Much of the surface on this ester cyclase from Chloroflexota that a binder had to cover was oily, built from phenylalanine, methionine and leucine side chains. Among them lay acidic groups and exposed backbone, which are costly to strip of water unless they find new hydrogen-bonding partners. A 66-residue minibinder had to accommodate both kinds of chemistry. Nothing was measured in a laboratory: every structure was computed, and every effect was judged from a model's assessment of the interface.

The target, possibly one domain of a larger protein: MRRGDFNKKNVDALGDFLAEDIVDHNPPPNVEPGIAGIKVMFREFFAAFPDMSVQVDDLIAEGDKVVMRVTTTGTHQGDFMGIAATGKKVSFGEIHILRIADGKMAEHWGVEDQMGMMQQLGVIPS

The starting binder: MSLADLLAAVAQGKLVVVDRDDGRLEVYQRDPDTGEWKLVSTLRRSSMSPPVAEFLRRVSEAARRQ

The two are predicted to dock like this:
């Protein structure tokens, strides 16, 4: 699948899994709440890391919560958070907690290894 | 980019959930390079609410349409 086709299909699918009024408790700075902000983040990340791949390392479901532990990999090929493309490869871990209501993501909490990512990009010392 | 990465995993069509007769749900992820399905986790249906089970079913169904 070509990159452009992938992004279009992914954006169209977002509403299927997200409550319209989803609450992100750990949003990046300057992100609009709800689905609109999530779509912007999605487009910006894929623009910067067009080969992004996410490995699900673990998935836990209890009550109304889903927890996913993932490793995200990609090559930094476009502007990202004001950092011009470095060409460097990154691999970093993330943990996400979702509250599910009516079969959709209603709330999100998440943490990422941002320090590790920035060290791999050469932006801060390792 | 925290939630965006998770949505990428869902959107990449890589997760399939197999419902076993004995109350287990097995989650598999497709390796895009080999096409091989690898077991990621085994869950108990009794541990999750019906909306969570439905969410996982919908994720799996979307993957099969890929």
């Amino acid at each position: 699948m070509r990159r452009g086709d992938f992004n279009k299909k992914n954006v169209d699918a977002l509403g299927d899994f997200l409550a319209e009024d989803i609450v992100d408790h750990n949003p990046p700075p300057n992100v609009e709440p709800g689905i609109a902000g999530i779509k912007v983040m999605f487009r910006e990340f894929f623009a910067a890391f067009p080969d992004m791949s996410v490995q699900v390392d673990d998935l836990i479901a209890e009550g109304d919560k889903v927890v996913m532990r993932v490793t995200t990999t990609g090559t930094h090929q476009g502007d990202f958070m004001g950092i011009a493309a470095t060409g460097k490869k990154v691999s970093f871990g993330e943990i996400h907690i979702l509250r599910i209501a009516d079969g959709k993501m209603a709330e999100h909490w998440g943490v990422e290894d941002q320090m590790g990512m920035m060290q791999q990009l050469g932006v801060i010392p390792s | 980019m925290s939630l965006a990465d998770l949505l990428a995993a869902v959107a990449q069509g890589k997760l399939v959930v197999v419902d076993r007769d004995d109350g287990r749900l097995e989650v598999y992820q497709r390796d895009p390079d080999t096409g091989e399905w690898k077991l990621v986790s085994t869950l108990r249906r009794s541990s999750m609410s019906p909306p969570v089970a439905e969410f996982l079913r919908r994720v799996s169904e979307a993957a099969r349409r890929q």

The binder's first helix lay among target residues including Phe42, Phe45, Met68 and Glu94. Its strands met the target strand around Val56 and Leu59, and its second helix covered target Phe17 and Ile100. Each mutant was made from, and compared with, the current lead, initially this starting design. Substitutions always refer to the binder.

Leu15→Arg + Val52→Glu is worth a look, because it was predicted to impair binding severely. Leu15, in the first strand, had rested on target Val56, and Val52, in the second helix, on target Asp64, Val66 and Ile100. The mutant could not be placed reliably, so its contacts were unknown. Both substitutions introduced charge at nonpolar contacts, and Glu52 might also have been repelled by Asp64, but their effects could not be separated.

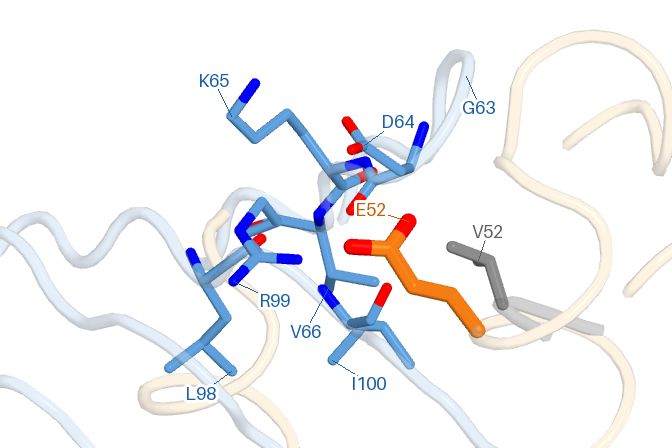
Val52→Glu near target Asp64, Val66 and Ile100, with the mutant laid onto the earlier pose; the old side chain is gray, the new one orange and target residues blue. The close-ups each come from a single predicted structure, whose polar contacts are dashed; only those that persist from model to model count as bonds in the text.

Val40→Ala appeared detrimental to predicted binding. In the third strand, valine had packed against target Val56 and Asp58, whereas alanine only grazed that stretch. As this was a lone substitution, the loss could be assigned to it, most likely because a methyl group was too short to fill the space.

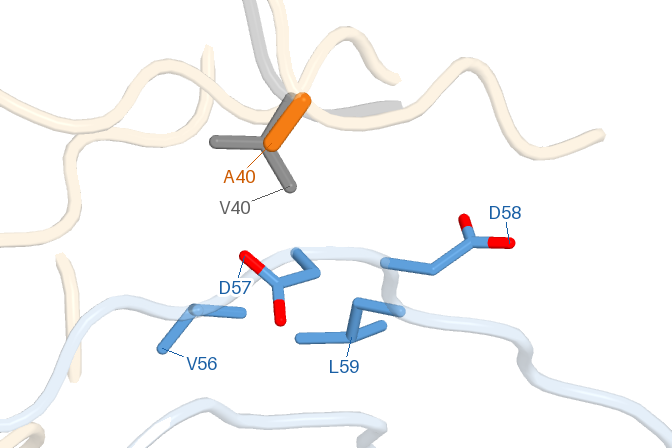
Val40→Ala beside target Val56, Asp57, Asp58 and Leu59.

The model's output for Asp5→Ser was improved binding. Asp5, in the first helix, had lain against target Phe45 with its negative charge close to target Glu94. Serine instead hydrogen-bonded to Glu94 and touched target Thr72. Replacing a repulsion with a small, neutral hydrogen-bond donor was the probable source of the gain. This mutant became the current lead.

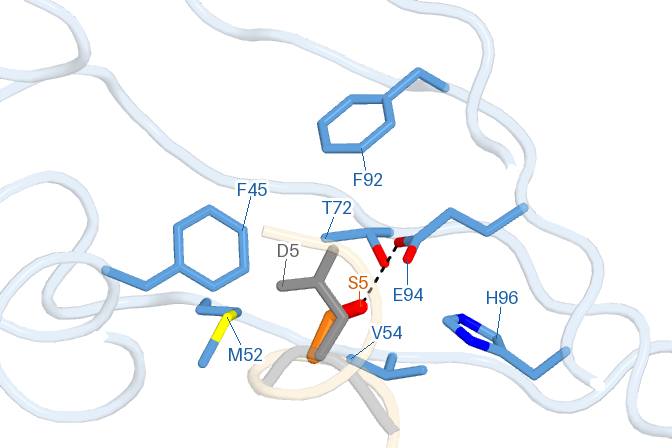
Asp5→Ser with target Phe45, Thr72 and Glu94.

Ser41→Leu + Pro51→Met deserves a look, because predicted binding fell sharply. Ser41, in the third strand, had hydrogen-bonded to the backbone of target Leu59; leucine packed on target Asp58 and Leu59 without that bond. In the second helix, position 51 shifted its contact from target Ala101 to Asp102. The binder's Val40 and Leu43 also lost packing, suggesting a disturbed strand, although either substitution could have contributed.

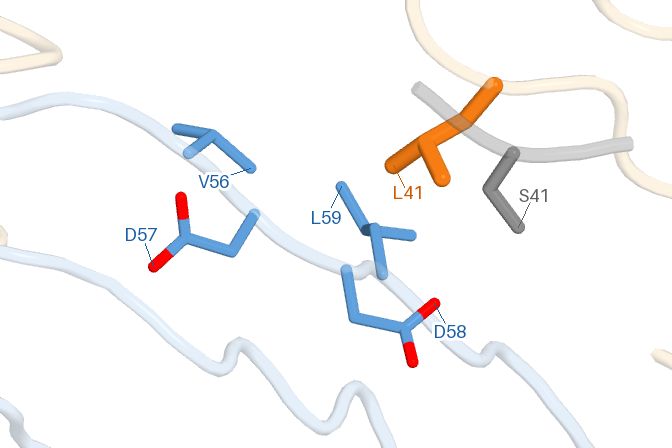
Ser41→Leu beside target Asp58 and Leu59.

Ala4→Pro + Leu43→Phe appeared highly detrimental to computed binding. Proline kept alanine's contacts with target Met41, Phe42 and Phe45, while position 43, in the third strand, stayed on target Leu59 but traded Ile60 for Ala61. The binder's Lys14 lost its hydrogen bond to target Ser53. Proline might have strained the first helix, or the aromatic ring might have fitted poorly; the contacts did not decide the matter.

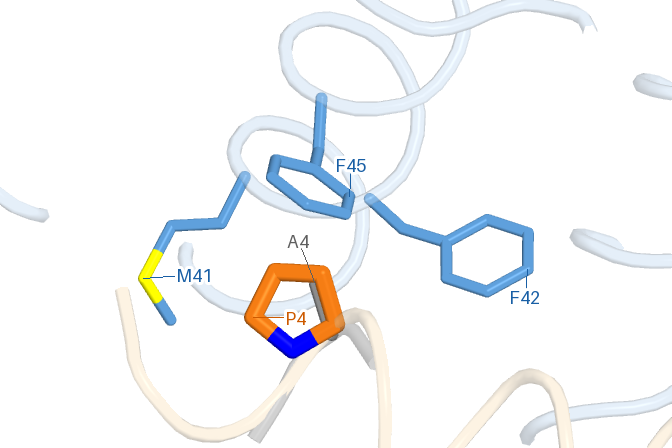
Ala4→Pro with target Met41, Phe42 and Phe45.

For Ala4→Ile + Phe55→Tyr, the model returned much poorer binding. Isoleucine met the same target residues as alanine. In the second helix, Tyr55 stayed on target Ile100, Gly103 and Met105 but exchanged Phe17 for Val66. A hydroxyl might have been awkward in this nonpolar patch, though the bulk of isoleucine could also have mattered.

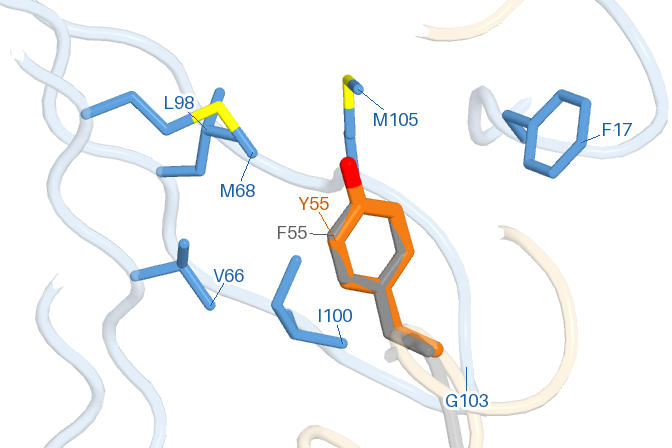
Phe55→Tyr among target Phe17, Val66, Ile100 and Met105.

Gln12→Asp + Phe55→Tyr merits attention, because it was expected to weaken binding. Gln12, in the first helix, had only brushed target Met52, and aspartate lay against target Phe6, an unpromising neighbour for a charge. Tyr55 again lacked contact with target Phe17, and the binder's Ser2 lost its backbone hydrogen bond to target His96. The repetition cast suspicion on tyrosine without isolating it.

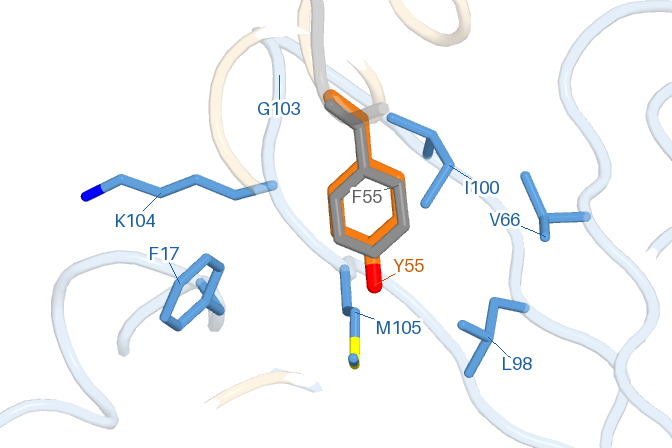
Phe55→Tyr with target Phe17, Ile100, Gly103 and Met105.

Ala8→Val + Leu43→Glu appeared unfavorable for predicted binding. Ala8, in the first helix, had made only light contact, whereas valine pressed against target Phe42, Phe46, Met52 and Val54. Glu43 remained on target Leu59 and Ile60 and added a hydrogen bond to the backbone of Ala61. The added contacts did not explain the decline; crowding at position 8 or a partly buried charge at 43 might have outweighed them.

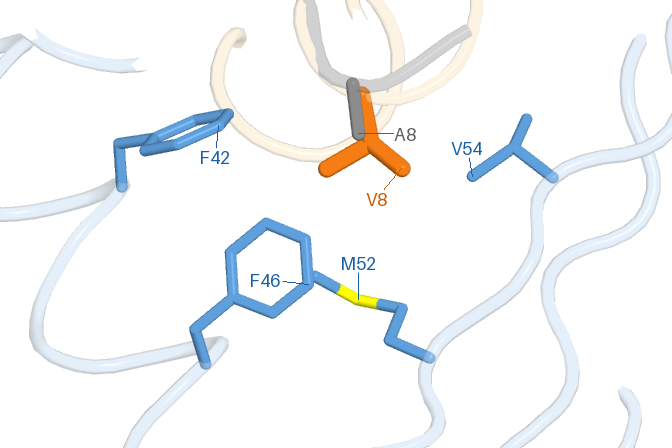
Ala8→Val among target Phe42, Phe46, Met52 and Val54.

The model's verdict on Ala4→Trp + Gln29→Met was impaired binding. Tryptophan kept target Phe42 and Phe45 but lost Met41. In the second strand, methionine still packed on target Gln55 and Val56, but lacked glutamine's hydrogen bond to the Val56 backbone. The binder's Val40 also came off the target. An oversized ring and a missing polar anchor were both plausible causes.

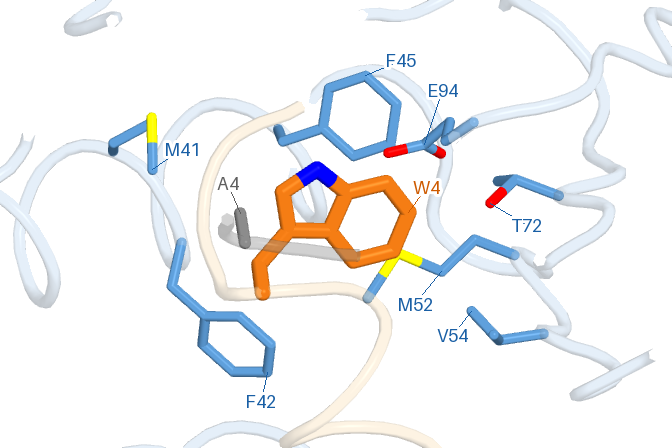
Ala4→Trp near target Met41, Phe42 and Phe45.

Ala8→Phe + Val40→Pro is worth examining, because the predicted loss of binding was large. Phenylalanine reached target Phe42, Phe46, Met52 and Val54, where alanine had made little contact. Pro40 scarcely met the target strand, recalling the packing lost with Ala40, and proline also lacks the backbone NH that strands use for pairing. The binder's Lys14 again lost its bond to target Ser53.

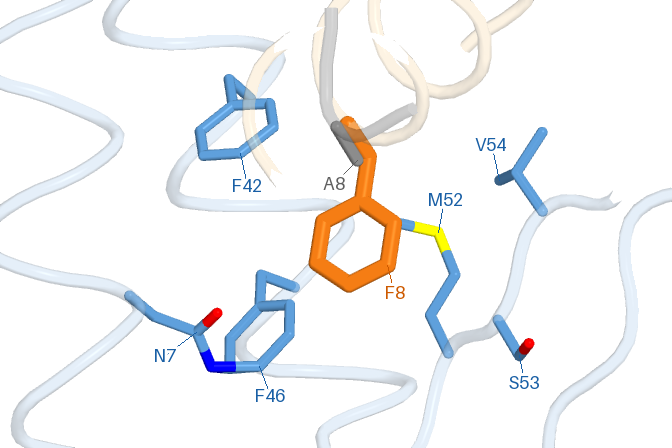
Ala8→Phe among target Phe42, Phe46, Met52 and Val54.

Ala4→Val + Leu6→Val appeared beneficial to predicted binding. Val4 kept target Met41, Phe42 and Phe45 and added Met52. Val6, also in the first helix, kept target Met68, His96 and Leu98 and added Met105. The binder's Ser5 now hydrogen-bonded to target Thr72. Growing one side chain while trimming another might have seated the helix better, but neither earned the credit alone. Both were carried into the current lead.

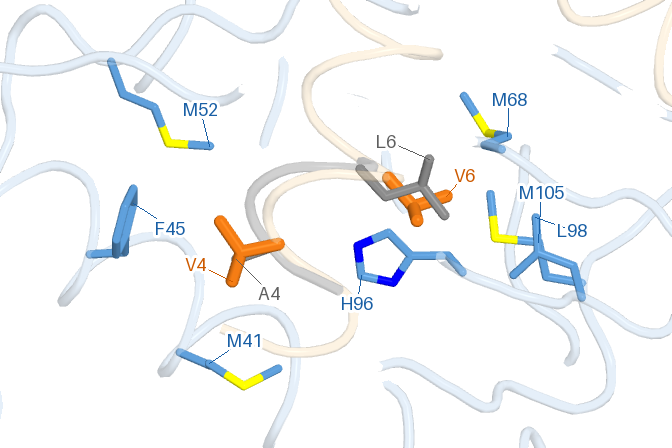
Ala4→Val + Leu6→Val with target Met41, Phe45, Met52, Met68, Leu98 and Met105.

Model output for Ser5→His + Val6→Gln indicated weaker binding. Histidine kept the hydrogen bond to target Glu94 and packed more widely, including on target Phe45 and Phe92, but lost the bond to Thr72. Gln6 gave up target Leu98 and Met105. The binder's Val4 and Leu7 each shed packing too, suggesting that a bulky ring, a polar amide or both had unsettled the helix.

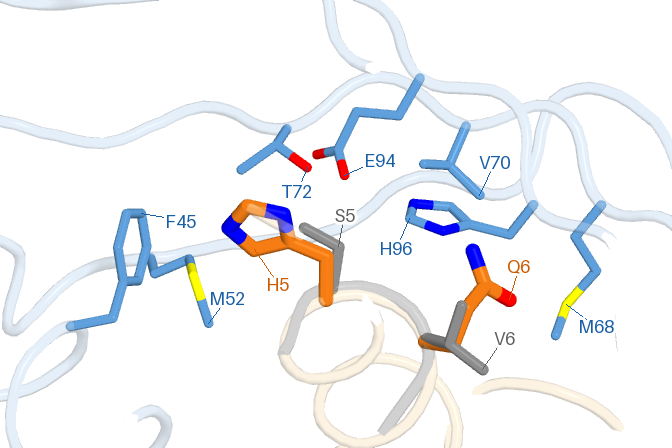
Ser5→His + Val6→Gln near target Phe45, Met68, Thr72, Glu94 and His96.

Val52→Thr + Leu56→Phe is worth a look, because it left predicted binding about the same. Threonine stayed on target Ile100 and swapped packing on Asp64 and Val66 for a hydrogen bond to the Gly63 backbone. Further along the second helix, Leu56 had just skimmed target Leu59, whereas phenylalanine packed on Leu59, Ala61 and Val66. Gains and losses might have cancelled, and neither substitution was kept.

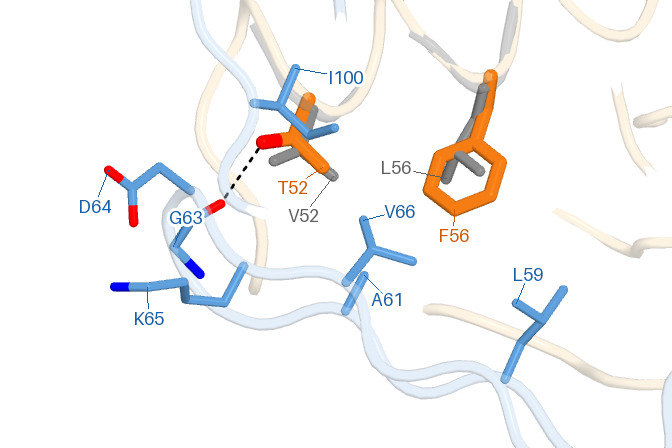
Val52→Thr + Leu56→Phe with target Leu59, Ala61, Gly63, Val66 and Ile100.

Leu43→Gly + Ser47→Ala appeared harmful to modelled binding. Leucine had covered target Leu59, Ile60 and Ala61, which glycine could not do. Ala47, in a loop, preserved the backbone-to-backbone hydrogen bond with target Gly63. The binder's Val40 lost its packing and Ser41 its bond to target Leu59, so position 43 seemed the likelier cause.

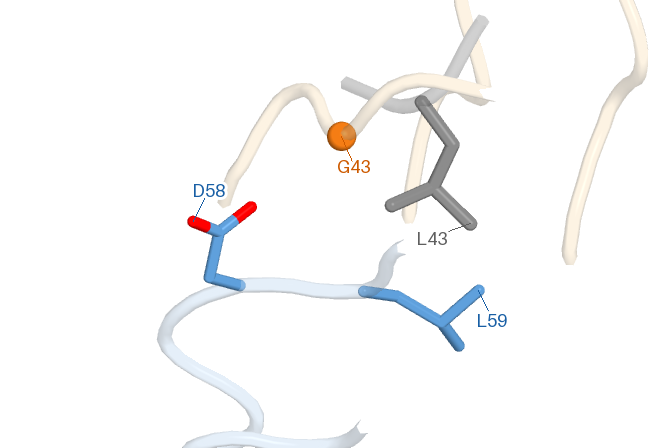
Leu43→Gly beside target Asp58 and Leu59, with the old binder laid onto the new pose.

For Ala8→Met + Met48→Glu, the model gave greatly reduced binding. Met8 turned alanine's light touches into packing on target Phe42, Phe46, Met52 and Val54, and reached Phe6 as well. Met48, in a loop, had rested on target Ala61, while glutamate found no lasting partner. Losing that contact could have mattered, as could crowding from another enlargement at position 8.

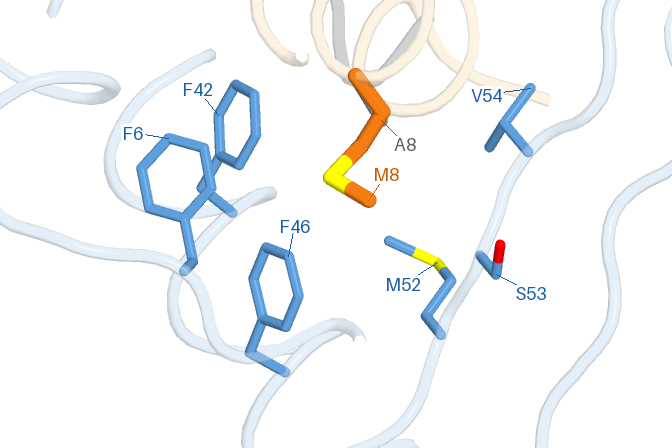
Ala8→Met among target Phe6, Phe42, Phe46, Met52 and Val54.

Val40→Ala + Leu43→Ala repays attention, because it was predicted to impair binding greatly. Valine had packed on target Val56 and Asp58, and leucine on target Leu59, Ile60 and Ala61; both alanines hardly reached the surface. The drop was larger than for Val40→Ala alone, albeit on a different lead, consistent with both side chains supporting the strand contact.

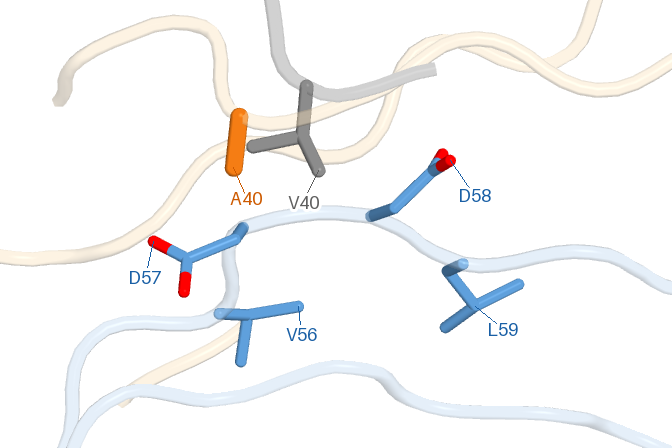
Val40→Ala near target Val56, Asp57 and Asp58.

Pro51→Ala appeared inconsequential for predicted binding. Alanine retained proline's contact with target Ala101 and added Ile100, while the binder's Arg58 lost a hydrogen bond to the backbone of target Asp16. The proline ring seemed dispensable here, but with no clear gain the current lead stood.

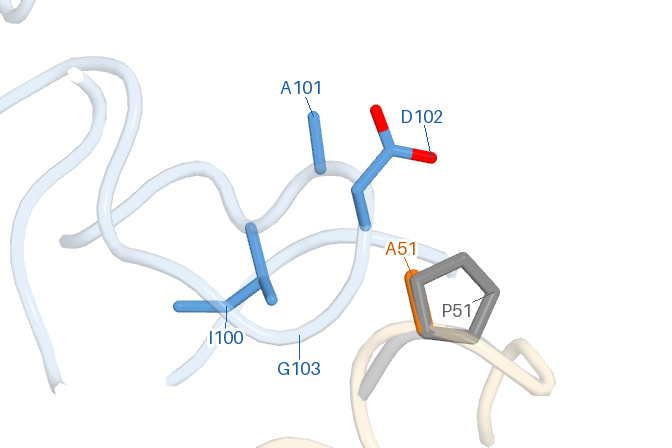
Pro51→Ala beside target Ile100 and Ala101.

The model's output for Ser2→Gly + Gln29→Asn was stronger binding. Gly2, just before the first helix, lost the backbone hydrogen bond to target His96 and made only faint contacts. Asn29 preserved glutamine's packing on target Gln55 and Val56 and its bond to the Val56 backbone. The substituted positions thus offered no obvious explanation. Elsewhere, the binder's Met1 gained target Phe49 and Gln12 bonded to the target Val54 backbone, while Val4 and Val6 lost some packing, hinting at a small repositioning. The pair became the current lead.

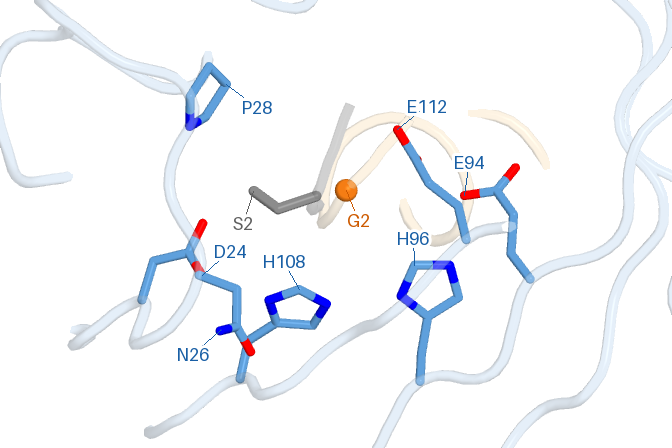
Ser2→Gly near target Glu94, His96, His108 and Glu112.

Asp21→Pro + Val27→Ile is worth noting, because it did not appreciably move predicted binding. Loop position 21 made no consistent target contact with either side chain. In the second strand, isoleucine rested on target Leu59 just as valine had, although the binder's Ser41 lost its packing there. The extra carbon seemed to add little, and neither substitution was retained.

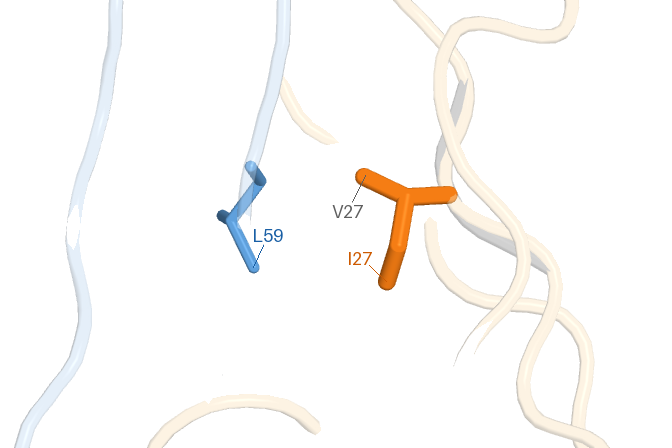
Val27→Ile beside target Leu59.

The best design overall carried Ser2→Gly + Ala4→Val + Asp5→Ser + Leu6→Val + Gln29→Asn. It had a confidently modelled interface and was predicted to bind far better than the starting design.

Its sequence: MGLVSVLAAVAQGKLVVVDRDDGRLEVYNRDPDTGEWKLVSTLRRSSMSPPVAEFLRRVSEAARRQ

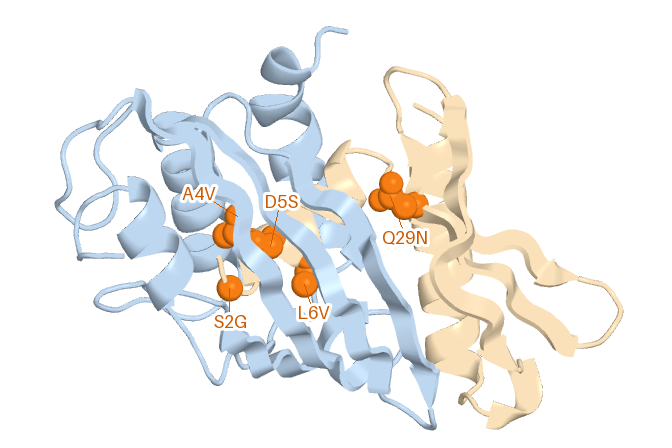
The whole final complex, with the target pale blue, the binder pale orange and the side chains that differ from the start as orange spheres.

The predictions favored a first helix with closely fitted, mostly nonpolar side chains: valine at binder position 4 against target Met41, Phe42 and Phe45, valine at 6 against target Met68 and Met105, and the untested Leu3 and Leu7 alongside. The clearest lesson was at position 5, where a small neutral donor suited target Glu94 and Thr72 better than an acid. Position 8 fared best as alanine. Every mutant enlarging it did worse, as did those with proline, isoleucine or tryptophan at 4, though each carried a second substitution.

Along the target strand from Val56 to Ala61, the predictions favored aliphatic packing from binder Val40 and Leu43, with Ser41 and an amide at 29 hydrogen-bonding to the target backbone. Beyond it, they favored keeping Met48 on target Ala61, an uncharged residue at 52, and phenylalanine at 55 against target Phe17 and Ile100. On this largely paired evidence, the things to avoid were charge at nonpolar contacts or beside a like charge, truncation of the strand's packing residues, and bulk added merely to make more contacts.